The target is a DUF3168 domain-containing protein from Azospirillum, shown here as a sequence that may be one domain of it: MSTAADTLQAALYARLTAALAPVPVFDGAPAGQSYPYATIGDVSASAGPLVDVETEEHLVTVHVWSDQGGYTETNTLLASIKTALHDRPLTVAGFEPVRPVYRSSTAFTQPDGVIRHGVIQFRALIVRP
The binder is a nanobody, a single antibody domain with three binding loops (CDR1 to CDR3), and it starts as: QVQLVESGGGLVQAGDSLRLACAASGINSIILNMGWFRQAPGKEREYIARIFLVLGLTYYADSVKGRYTISRDNAKNTAYLQMNSLKPEDTANYYCAAYALSDSPDEDNDKMYWGQGTQVTVSS

Predicted complex (target, then binder):
């Protein structure tokens, strides 16, 4: 059985790959990957708020990358990620279903003036059965 | 659940145009994007076009770029594929696909729905 973080990341990958196709999703983009694409960043964990239940709070970060002028592609991908994840049940093997809750997002242009970078974050509470 | 019904296929001559329609029905599901795939005999299913409904962002496979246009009518839950300058190589069964979410507390919402397909045949 993988750790909670590993299984959550696998579930996020499956959900987002289907939701964003044909835009690929990675947990680490290959060198030279063409735009656009999304990456699932590190999933950090801390003790959950419930003292008498084994829980973990995970901060989930997803990045989108675009070389399209303007922000339409970046914003569309961020909105699609939000709709696919926010407050929706996600099957995480070995755990109770997880409902990620939207926390924040931002989009900006990288220092090169060309690449648009979007970042979206969710809070996920994992409860061991 | 979402049901997808394609229409508009048929037999045409090279250089002709066709317009396919995909009507989505079934209820209470949020459709994030719709698209088209095709499969010629003996080949793998090929991605053609996709539209993200929130801002109308479109994507096309290189093989059809410039000749095909995908569009939508959100009020009718319908996607259209305008196919121009058809070639014999475009002969295939064309499938509509939709990514839709349902708000079921016991189910993963990762759902891709497929139509049964509509045949397009382009003769020389």
């Amino acid at each position: 059985m993988s750790t909670a973080a590993d299984t959550l990341q696998a579930a996020l990958y499956a959900r987002l790959t289907a939701a964003l196709a044909p835009v690929p999703v990675f947990d680490g983009a290959p060198a030279g990957q063409s735009y656009p694409y999304a990456t699932i960043g590190d999933v950090s964990a801390s003790a959950g708020p419930l003292v008498d239940v084994e829980t973990e709070e995970h901060l989930v970060t997803v990045h989108v990358w675009s070389d399209q002028g303007g922000y339409t592609e970046t914003n569309t991908l961020l909105a699609s990620i939000k709709t696919a994840l926010h407050d929706r049940p996600l099957t995480v093997a070995g755990f109770e279903p997880v409902r990620p809750v939207y926390r924040s997002s931002t989009a900006f242009t990288q220092p090169d003036g060309v690449i648009r970078h979007g970042v979206i974050q969710f809070r996920a509470l994992i409860v061991r059965p | 659940q979402v049901q997808l019904v394609e229409s508009g296929g048929g037999l045409v001559q090279a250089g002709d145009s066709l317009r396919l329609a995909c009507a989505a029905s079934g209820i209470n599901s949020i459709i994030l994007n719709m698209g088209w795939f095709r499969q010629a005999p003996g080949k793998e299913r090929e991605y053609i076009a996709r539209i993200f409904l929130v801002l109308g962002l479109t994507y096309y496979a290189d093989s059809v770029k410039g000749r095909y246009t995908i569009s939508r009518d959100n009020a009718k839950n319908t996607a259209y594929l305008q196919m121009n300058s058809l070639k014999p190589e475009d002969t295939a069964n064309y499938y509509c696909a939709a990514y839709a979410l349902s708000d079921s507390p016991d189910e993963d919402n990762d759902k891709m729905y497929w139509g049964q397909g509509t045949q397009v045949t382009v003769s020389s």

Q: Where does the starting nanobody sit, and what holds it there?
A: Residues are numbered sequentially along each chain. The site combines helical target residues, many of them small (Ala18, Ala19, Thr76, Ala79, Ser80, Thr83, Ala84), with loop residues such as Ala21, Pro22, Val23, Arg88, Pro89 and Thr91. Charge comes from Arg15, Glu73 and Arg88. From the binder, CDR2 supplies Phe52, Leu55 and Leu57 against the helical face around Thr76, and Tyr59 against Pro22, Val23 and Glu73. CDR3 supplies Tyr99 and Leu101 for packing, and Asp108 for a salt bridge with Arg15. In CDR1, Asn33 hydrogen-bonds to the backbone of Ala19.

Q: How firmly are the structures and outcomes known?
A: Both the structures and the direction of every binding change are computed predictions, and no measurement has confirmed them.

Q: Asp110 lies in CDR3 and packs on target Arg15. Label the Asp110Gly variant as gain, loss, or neutral with respect to binding.
A: Gain, by prediction, and this design becomes the baseline. Gly110 makes only slight contact with Arg15, while the binder's Leu101 now packs on that arginine. A possible reason is size: glycine has no side chain, which may leave Leu101 more room beside Arg15.

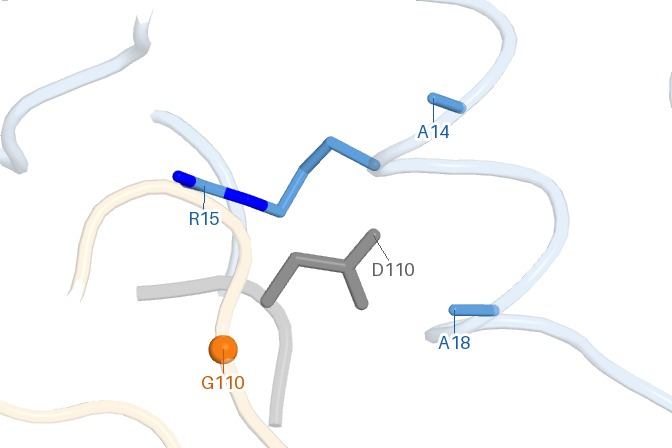
Close-up of Asp110Gly, with the old side chain gray, the new one orange, and target residues Ala14, Arg15 and Ala18 blue. Each close-up shows one of several predicted models, with close polar atoms joined by dashes; the description keeps to bonds found in a majority of the models.

Q: Leu55 in CDR2 packs on target Asn75 and Thr76; Asp108 in CDR3 hydrogen-bonds to Thr91. What is the expected binding outcome of Leu55Gly/Asp108Ala?
A: Probably improved binding, so the pair is carried forward. Gly55 gives up nearly all of its predecessor's packing. Ala108 loses the bond to Thr91 but keeps its backbone hydrogen bond to Arg15 and now packs on Pro89. Nonpolar alanine plausibly suits that proline, though the two substitutions come together and neither can be credited alone.

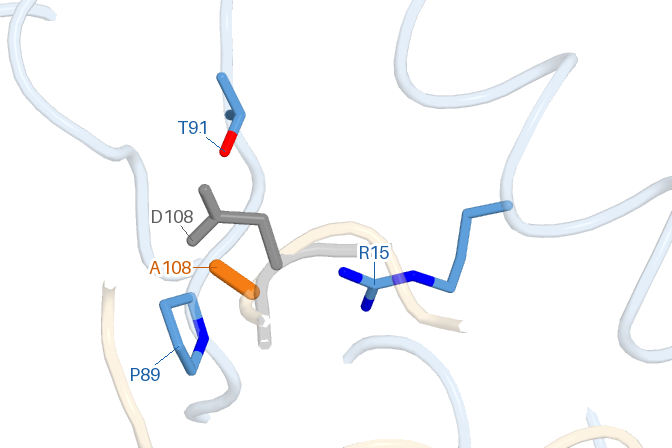
Close-up of Asp108Ala with target residues Arg15, Pro89 and Thr91.

Q: Tyr59, at the end of CDR2, packs on target Pro22, Val23 and Pro36 and hydrogen-bonds to Glu73. In which direction does Tyr59Ser push binding?
A: Downward, and by a large predicted margin; the baseline stays. The model finds no placement for this design that it trusts, so the new contacts cannot be read. Serine is probably too small to replace the tyrosine's broad aromatic packing. With only one substitution made, the loss belongs to position 59.

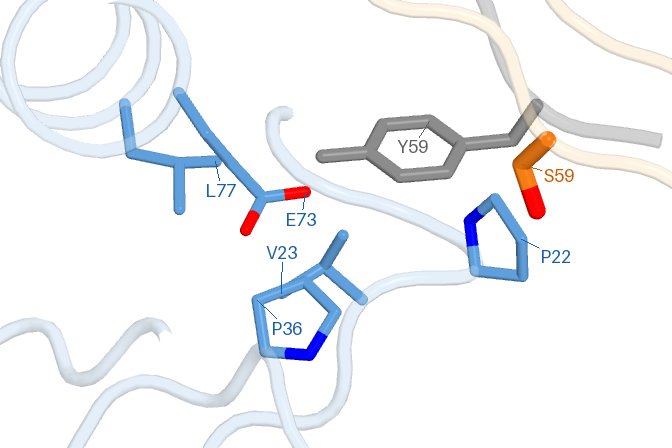
Close-up of Tyr59Ser with target residues Pro22, Val23, Pro36, Glu73 and Leu77.

Q: Asn33 in CDR1 hydrogen-bonds to the backbone of target Ala18 and Ala19, and Asn109 in CDR3 hydrogen-bonds to Thr91. Label the Asn33Phe/Asn109Leu variant as gain, loss, or neutral with respect to binding.
A: Loss, predicted to be large, so the baseline is kept. The nanobody is modelled in a different place, where Phe33 packs on target Pro49, Leu50 and Leu125, and Leu109 on Glu57. Both substitutions trade a polar side chain for a nonpolar one that cannot make the original hydrogen bonds, which may be why the old site is abandoned. Their shares cannot be separated.

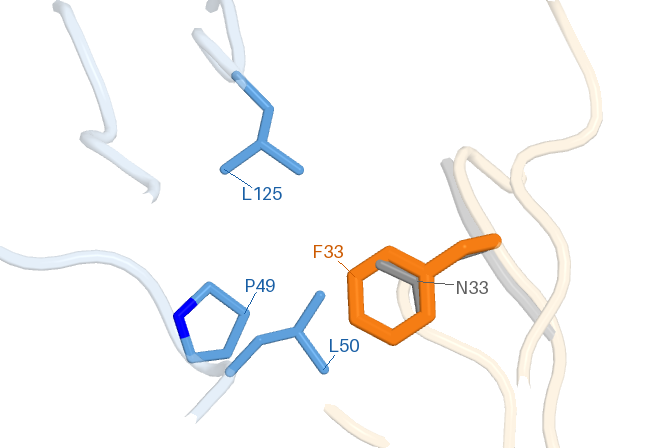
Close-up of Asn33Phe, the old binder laid onto the new pose, with target residues Pro49, Leu50 and Leu125.

Q: Ile30 in CDR1 lightly touches target Thr83 and Arg88, while Tyr59 holds its place against Pro22, Val23, Pro36 and Glu73. What is the expected binding outcome of Ile30Glu/Tyr59Asn?
A: Probably much diminished binding, and the design is set aside. The model offers no reliable placement, so neither new residue has contacts to interpret. Asparagine is polar but lacks an aromatic ring, so lost packing at position 59 is a likely contributor. What Glu30 does remains unknown.

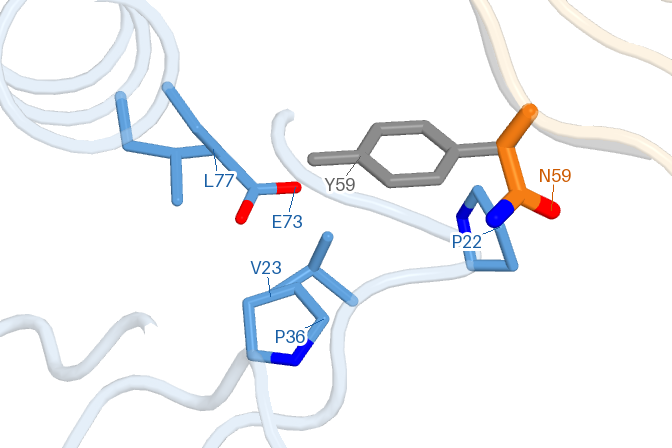
Close-up of Tyr59Asn, the variant laid onto the earlier design's pose, with target residues Pro22, Val23, Pro36, Glu73 and Leu77.

Q: Two CDR2 residues change: Arg50, which packs on target Ala21 and Pro22, and Leu57, which packs on Glu73, Thr76 and Leu77. In which direction does Arg50Leu/Leu57Val push binding?
A: Downward, according to the prediction, so the baseline is unchanged. Leu50 keeps Pro22 but loses Ala21; Val57 keeps Thr76 and reaches Thr72, but loses Glu73 and Leu77. Valine's shorter side chain may fill this patch less well. Asn109 gains a hydrogen bond to Arg15 in this design, yet that does not rescue it, and the pair leaves the blame undivided.

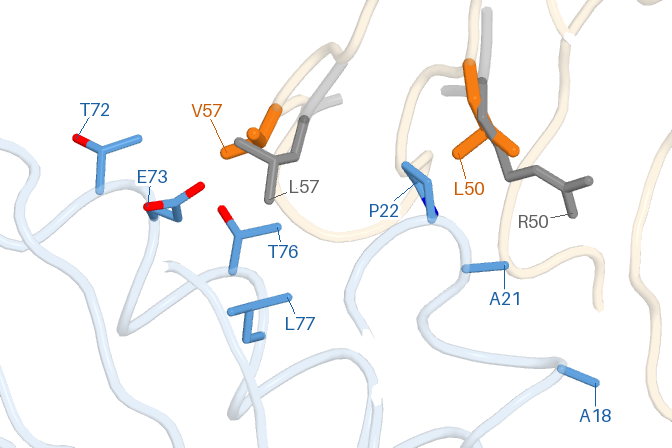
Close-up of Leu57Val and Arg50Leu with target residues Ala18, Ala21, Pro22, Thr72, Glu73, Thr76 and Leu77.

Q: Tyr59 is replaced by another aromatic residue, and Leu101 in CDR3, which packs on target Arg15, Ala84 and Arg88, is shortened. Label the Tyr59Trp/Leu101Val variant as gain, loss, or neutral with respect to binding.
A: Loss, again a large one by prediction, and the baseline holds. Trp59 retains only Pro22, giving up Val23, Pro36 and the hydrogen bond to Glu73. Val101 loses Ala84 but still packs on both arginines. Aromatic bulk alone therefore seems not to replace tyrosine, although Val101 may share in the loss.

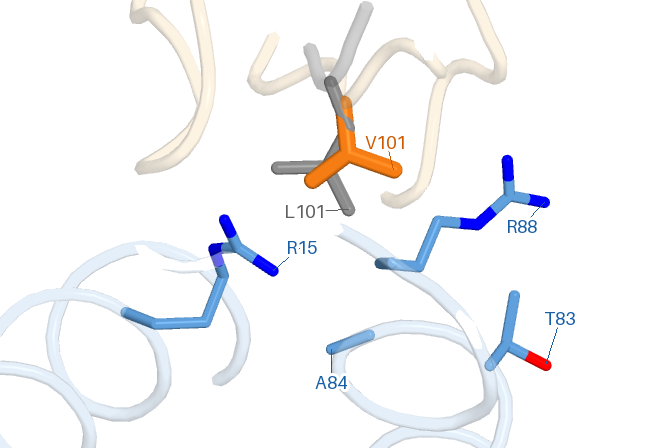
Close-up of Leu101Val with target residues Arg15, Thr83, Ala84 and Arg88.

Q: Gly55 in CDR2 only grazes target Thr76, and Asp106 in CDR3 has no steady contact with the target. What is the expected binding outcome of Gly55Thr/Asp106Ser?
A: Probably improved binding, and this design becomes the new baseline. Thr55 both hydrogen-bonds to and packs on Thr76, a reasonable match of small polar side chains. Ser106, like the aspartate before it, touches nothing steadily. Asn109 also gains a hydrogen bond to Arg15. The contacts point toward Thr55, but the pairing leaves its share unproven.

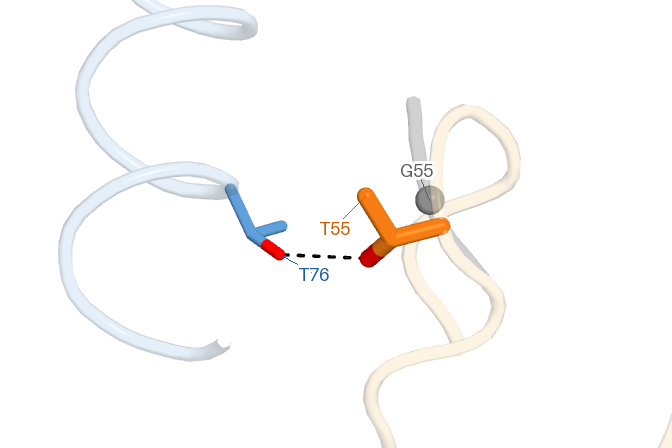
Close-up of Gly55Thr with target residue Thr76.

Q: Tyr59 now packs on target Pro22 and Val23 and bonds to Glu73, while Ala108 packs on Pro89 and makes a backbone hydrogen bond to Arg15. In which direction does Tyr59His/Ala108Met push binding?
A: Downward, steeply, in the model's estimate; the baseline remains. No dependable placement emerges, so there are no new contacts to compare. Histidine's smaller ring may not reproduce tyrosine's packing, but the longer Met108 could also contribute.

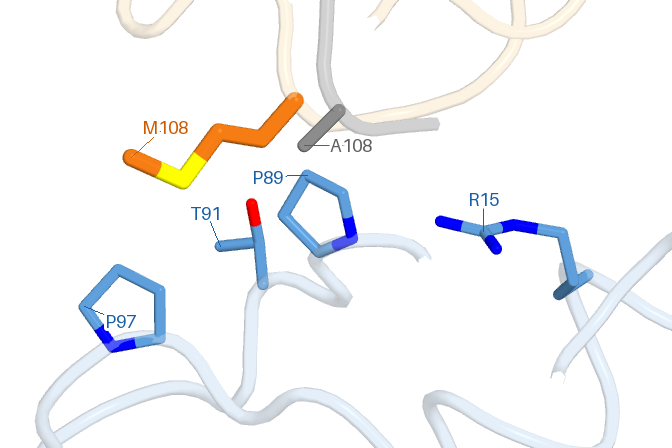
Close-up of Ala108Met with target residues Arg15, Pro89, Thr91 and Pro97.

Q: Asp103 in CDR3 forms a salt bridge with target Arg88, and its neighbor Glu107 has no steady contact. Label the Asp103Ala/Glu107Ile variant as gain, loss, or neutral with respect to binding.
A: Neutral, as predicted, so nothing is carried forward. Ala103 cannot carry the charge needed for the salt bridge and has no steady contact of its own, while Ile107 just reaches Pro89. Either the salt bridge adds little overall or other changes offset its loss; the pair cannot say which.

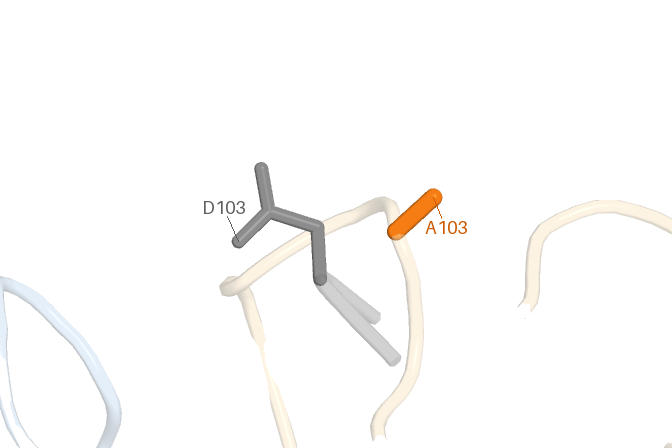
Close-up of Asp103Ala, the old binder laid onto the new pose, with no target residue close enough to be drawn.

Q: Leu57 packs on target Glu73 and Thr76, and Asn109 hydrogen-bonds to Arg15. What is the expected binding outcome of Leu57Ser/Asn109Tyr?
A: Probably much diminished binding, leaving the baseline as it is. The model cannot place this design with confidence. Small, polar Ser57 would offer less nonpolar surface than leucine, and Tyr109 is far bulkier than asparagine; either could be responsible.

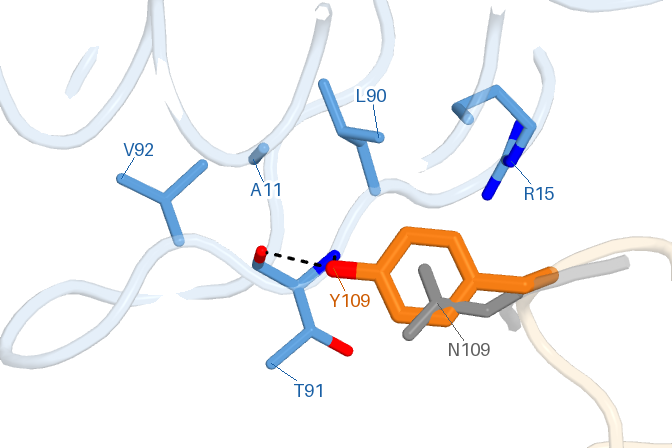
Close-up of Asn109Tyr with target residues Ala11, Arg15, Leu90, Thr91 and Val92.

Q: Asp103 keeps its size but loses its charge, and Ala108 becomes a larger nonpolar residue. In which direction does Asp103Asn/Ala108Leu push binding?
A: Nowhere, by prediction; it stays put, and so does the baseline. Asn103 is left with a faint touch on target Arg88 in place of the salt bridge. Leu108 keeps both the packing on Pro89 and the backbone hydrogen bond to Arg15, which fits the idea that a nonpolar side chain is acceptable there.

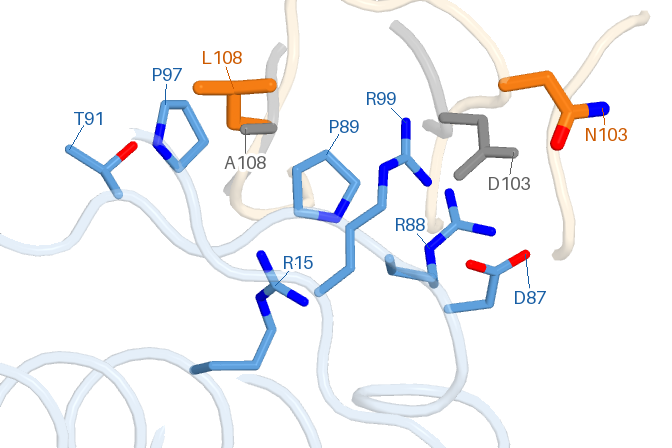
Close-up of Ala108Leu and Asp103Asn with target residues Arg15, Asp87, Arg88, Pro89, Thr91, Pro97 and Arg99.

Q: Ser102 in CDR3 makes slight contact with target Arg88. Label the Ser102Thr variant, a single substitution, as gain, loss, or neutral with respect to binding.
A: Loss, on the model's prediction, and the baseline stands. Yet Thr102 gains a backbone hydrogen bond to Arg88. The contacts do not explain this result, which warns against judging a design by one added bond.

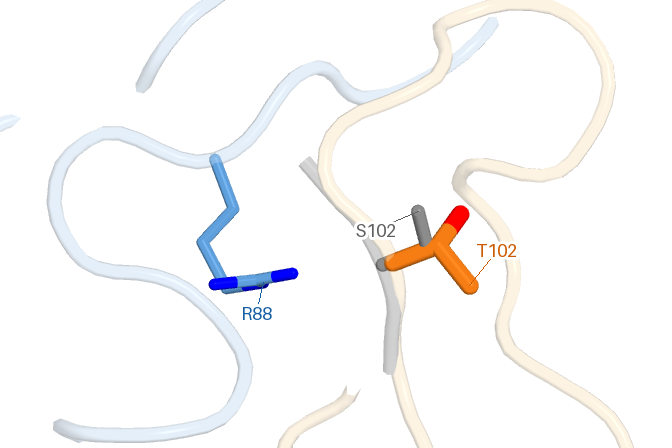
Close-up of Ser102Thr with target residue Arg88.

Q: Phe52 in CDR2 packs on target Leu20, Thr76 and Ser80, while Asp103 pairs with Arg88. What is the expected binding outcome of Phe52Arg/Asp103Gly?
A: Probably much diminished binding, so the baseline is retained. The placement is too uncertain to read. Putting a charged arginine where an aromatic ring packs is a likely problem. Other substitutions at position 103 leave predicted binding about level, which shifts suspicion toward Arg52 without proving it.

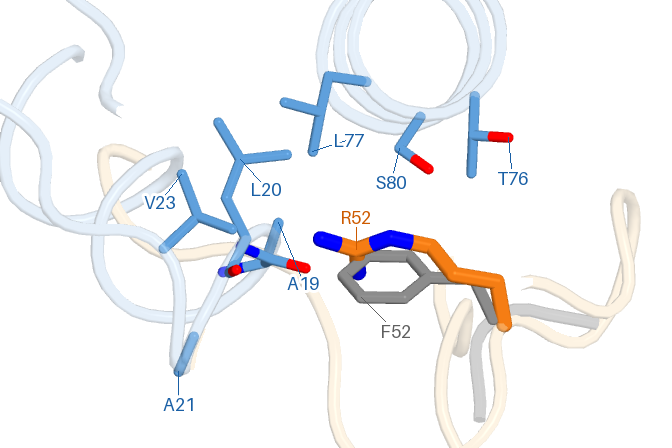
Close-up of Phe52Arg, the variant laid onto the earlier design's pose, with target residues Ala19, Leu20, Ala21, Val23, Thr76, Leu77 and Ser80.

Q: Asn33 hydrogen-bonds to the backbone of target Ala19, and Tyr59 spans Pro22, Val23 and Glu73. In which direction does Asn33Gly/Tyr59Thr push binding?
A: Downward, by a wide predicted margin, and the baseline is untouched. Gly33, without a side chain, has no steady contact, and Thr59 just brushes Pro22. Arg50 picks up a hydrogen bond to the backbone of Ala19, but Phe52 loses Leu20 and Ser80. Threonine has a hydroxyl but no ring, so reduced packing is a fair inference, with Gly33 a possible partner in the loss.

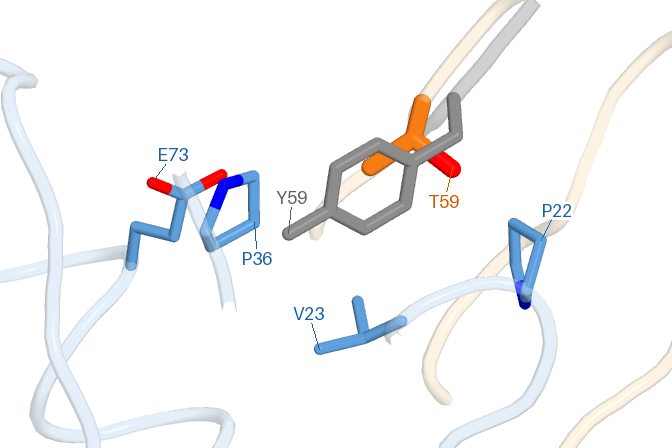
Close-up of Tyr59Thr with target residues Pro22, Val23, Pro36 and Glu73.

Q: Thr55 bonds to and packs on target Thr76, while Gly110 lies lightly against Arg15. Label the Thr55Ser/Gly110Tyr variant as gain, loss, or neutral with respect to binding.
A: Loss, a large one in the prediction, so the baseline is kept. No trustworthy placement is available. Serine is a modest change from threonine, whereas tyrosine adds much bulk where glycine had none, so crowding at position 110 is a plausible cause, not an isolated one.

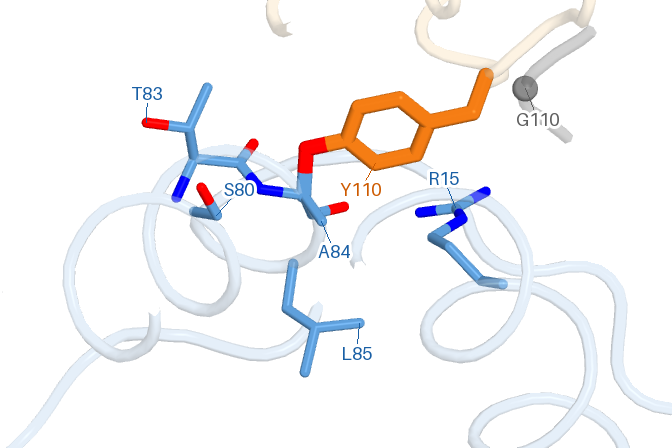
Close-up of Gly110Tyr with target residues Arg15, Ser80, Thr83, Ala84 and Leu85.

Q: Which design is best overall?
A: It is the one that introduced Gly55Thr/Asp106Ser. Relative to the start it carries Leu55Thr, Asp106Ser, Asp108Ala and Asp110Gly, and its predicted binding is far better: QVQLVESGGGLVQAGDSLRLACAASGINSIILNMGWFRQAPGKEREYIARIFLVTGLTYYADSVKGRYTISRDNAKNTAYLQMNSLKPEDTANYYCAAYALSDSPSEANGKMYWGQGTQVTVSS

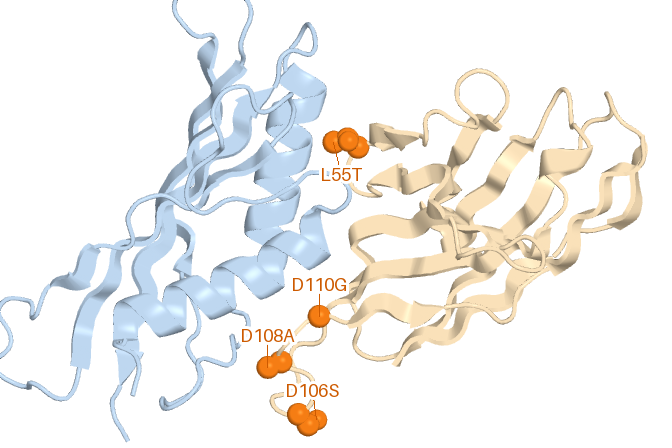
The whole final complex, with the target pale blue, the binder pale orange, and the side chains that differ from the start as orange spheres.

Q: What does this target want from a binder?
A: The predictions most clearly favor tyrosine at position 59, packing on Pro22 and Val23 while bonding to Glu73. Serine alone is costly there, and designs with asparagine, tryptophan, histidine or threonine all fare badly, though alongside other substitutions. Phe52 and Leu57 appear to serve the helical face around Thr76 with nonpolar bulk, and Leu101 does similar work near Thr83, Ala84 and Arg88; replacements at these positions lose, but always in pairs.

Q: Where do small or polar side chains fit?
A: Asn33 and Asn109 are best kept for their hydrogen bonds to Ala19 and Arg15, with the same caution about paired evidence. Threonine at 55 suits Thr76, and serine at 102 is preferred to threonine. Position 108 accepts alanine or leucine against Pro89, while glycine at 110 is favored over aspartate. The Asp103 salt bridge with Arg88 looks dispensable.

Q: What should a designer avoid?
A: The predictions advise against giving up Tyr59, placing charge at position 52, or adding bulk at position 110, the last two resting on paired substitutions. They also advise against counting on a single new hydrogen bond to improve a design.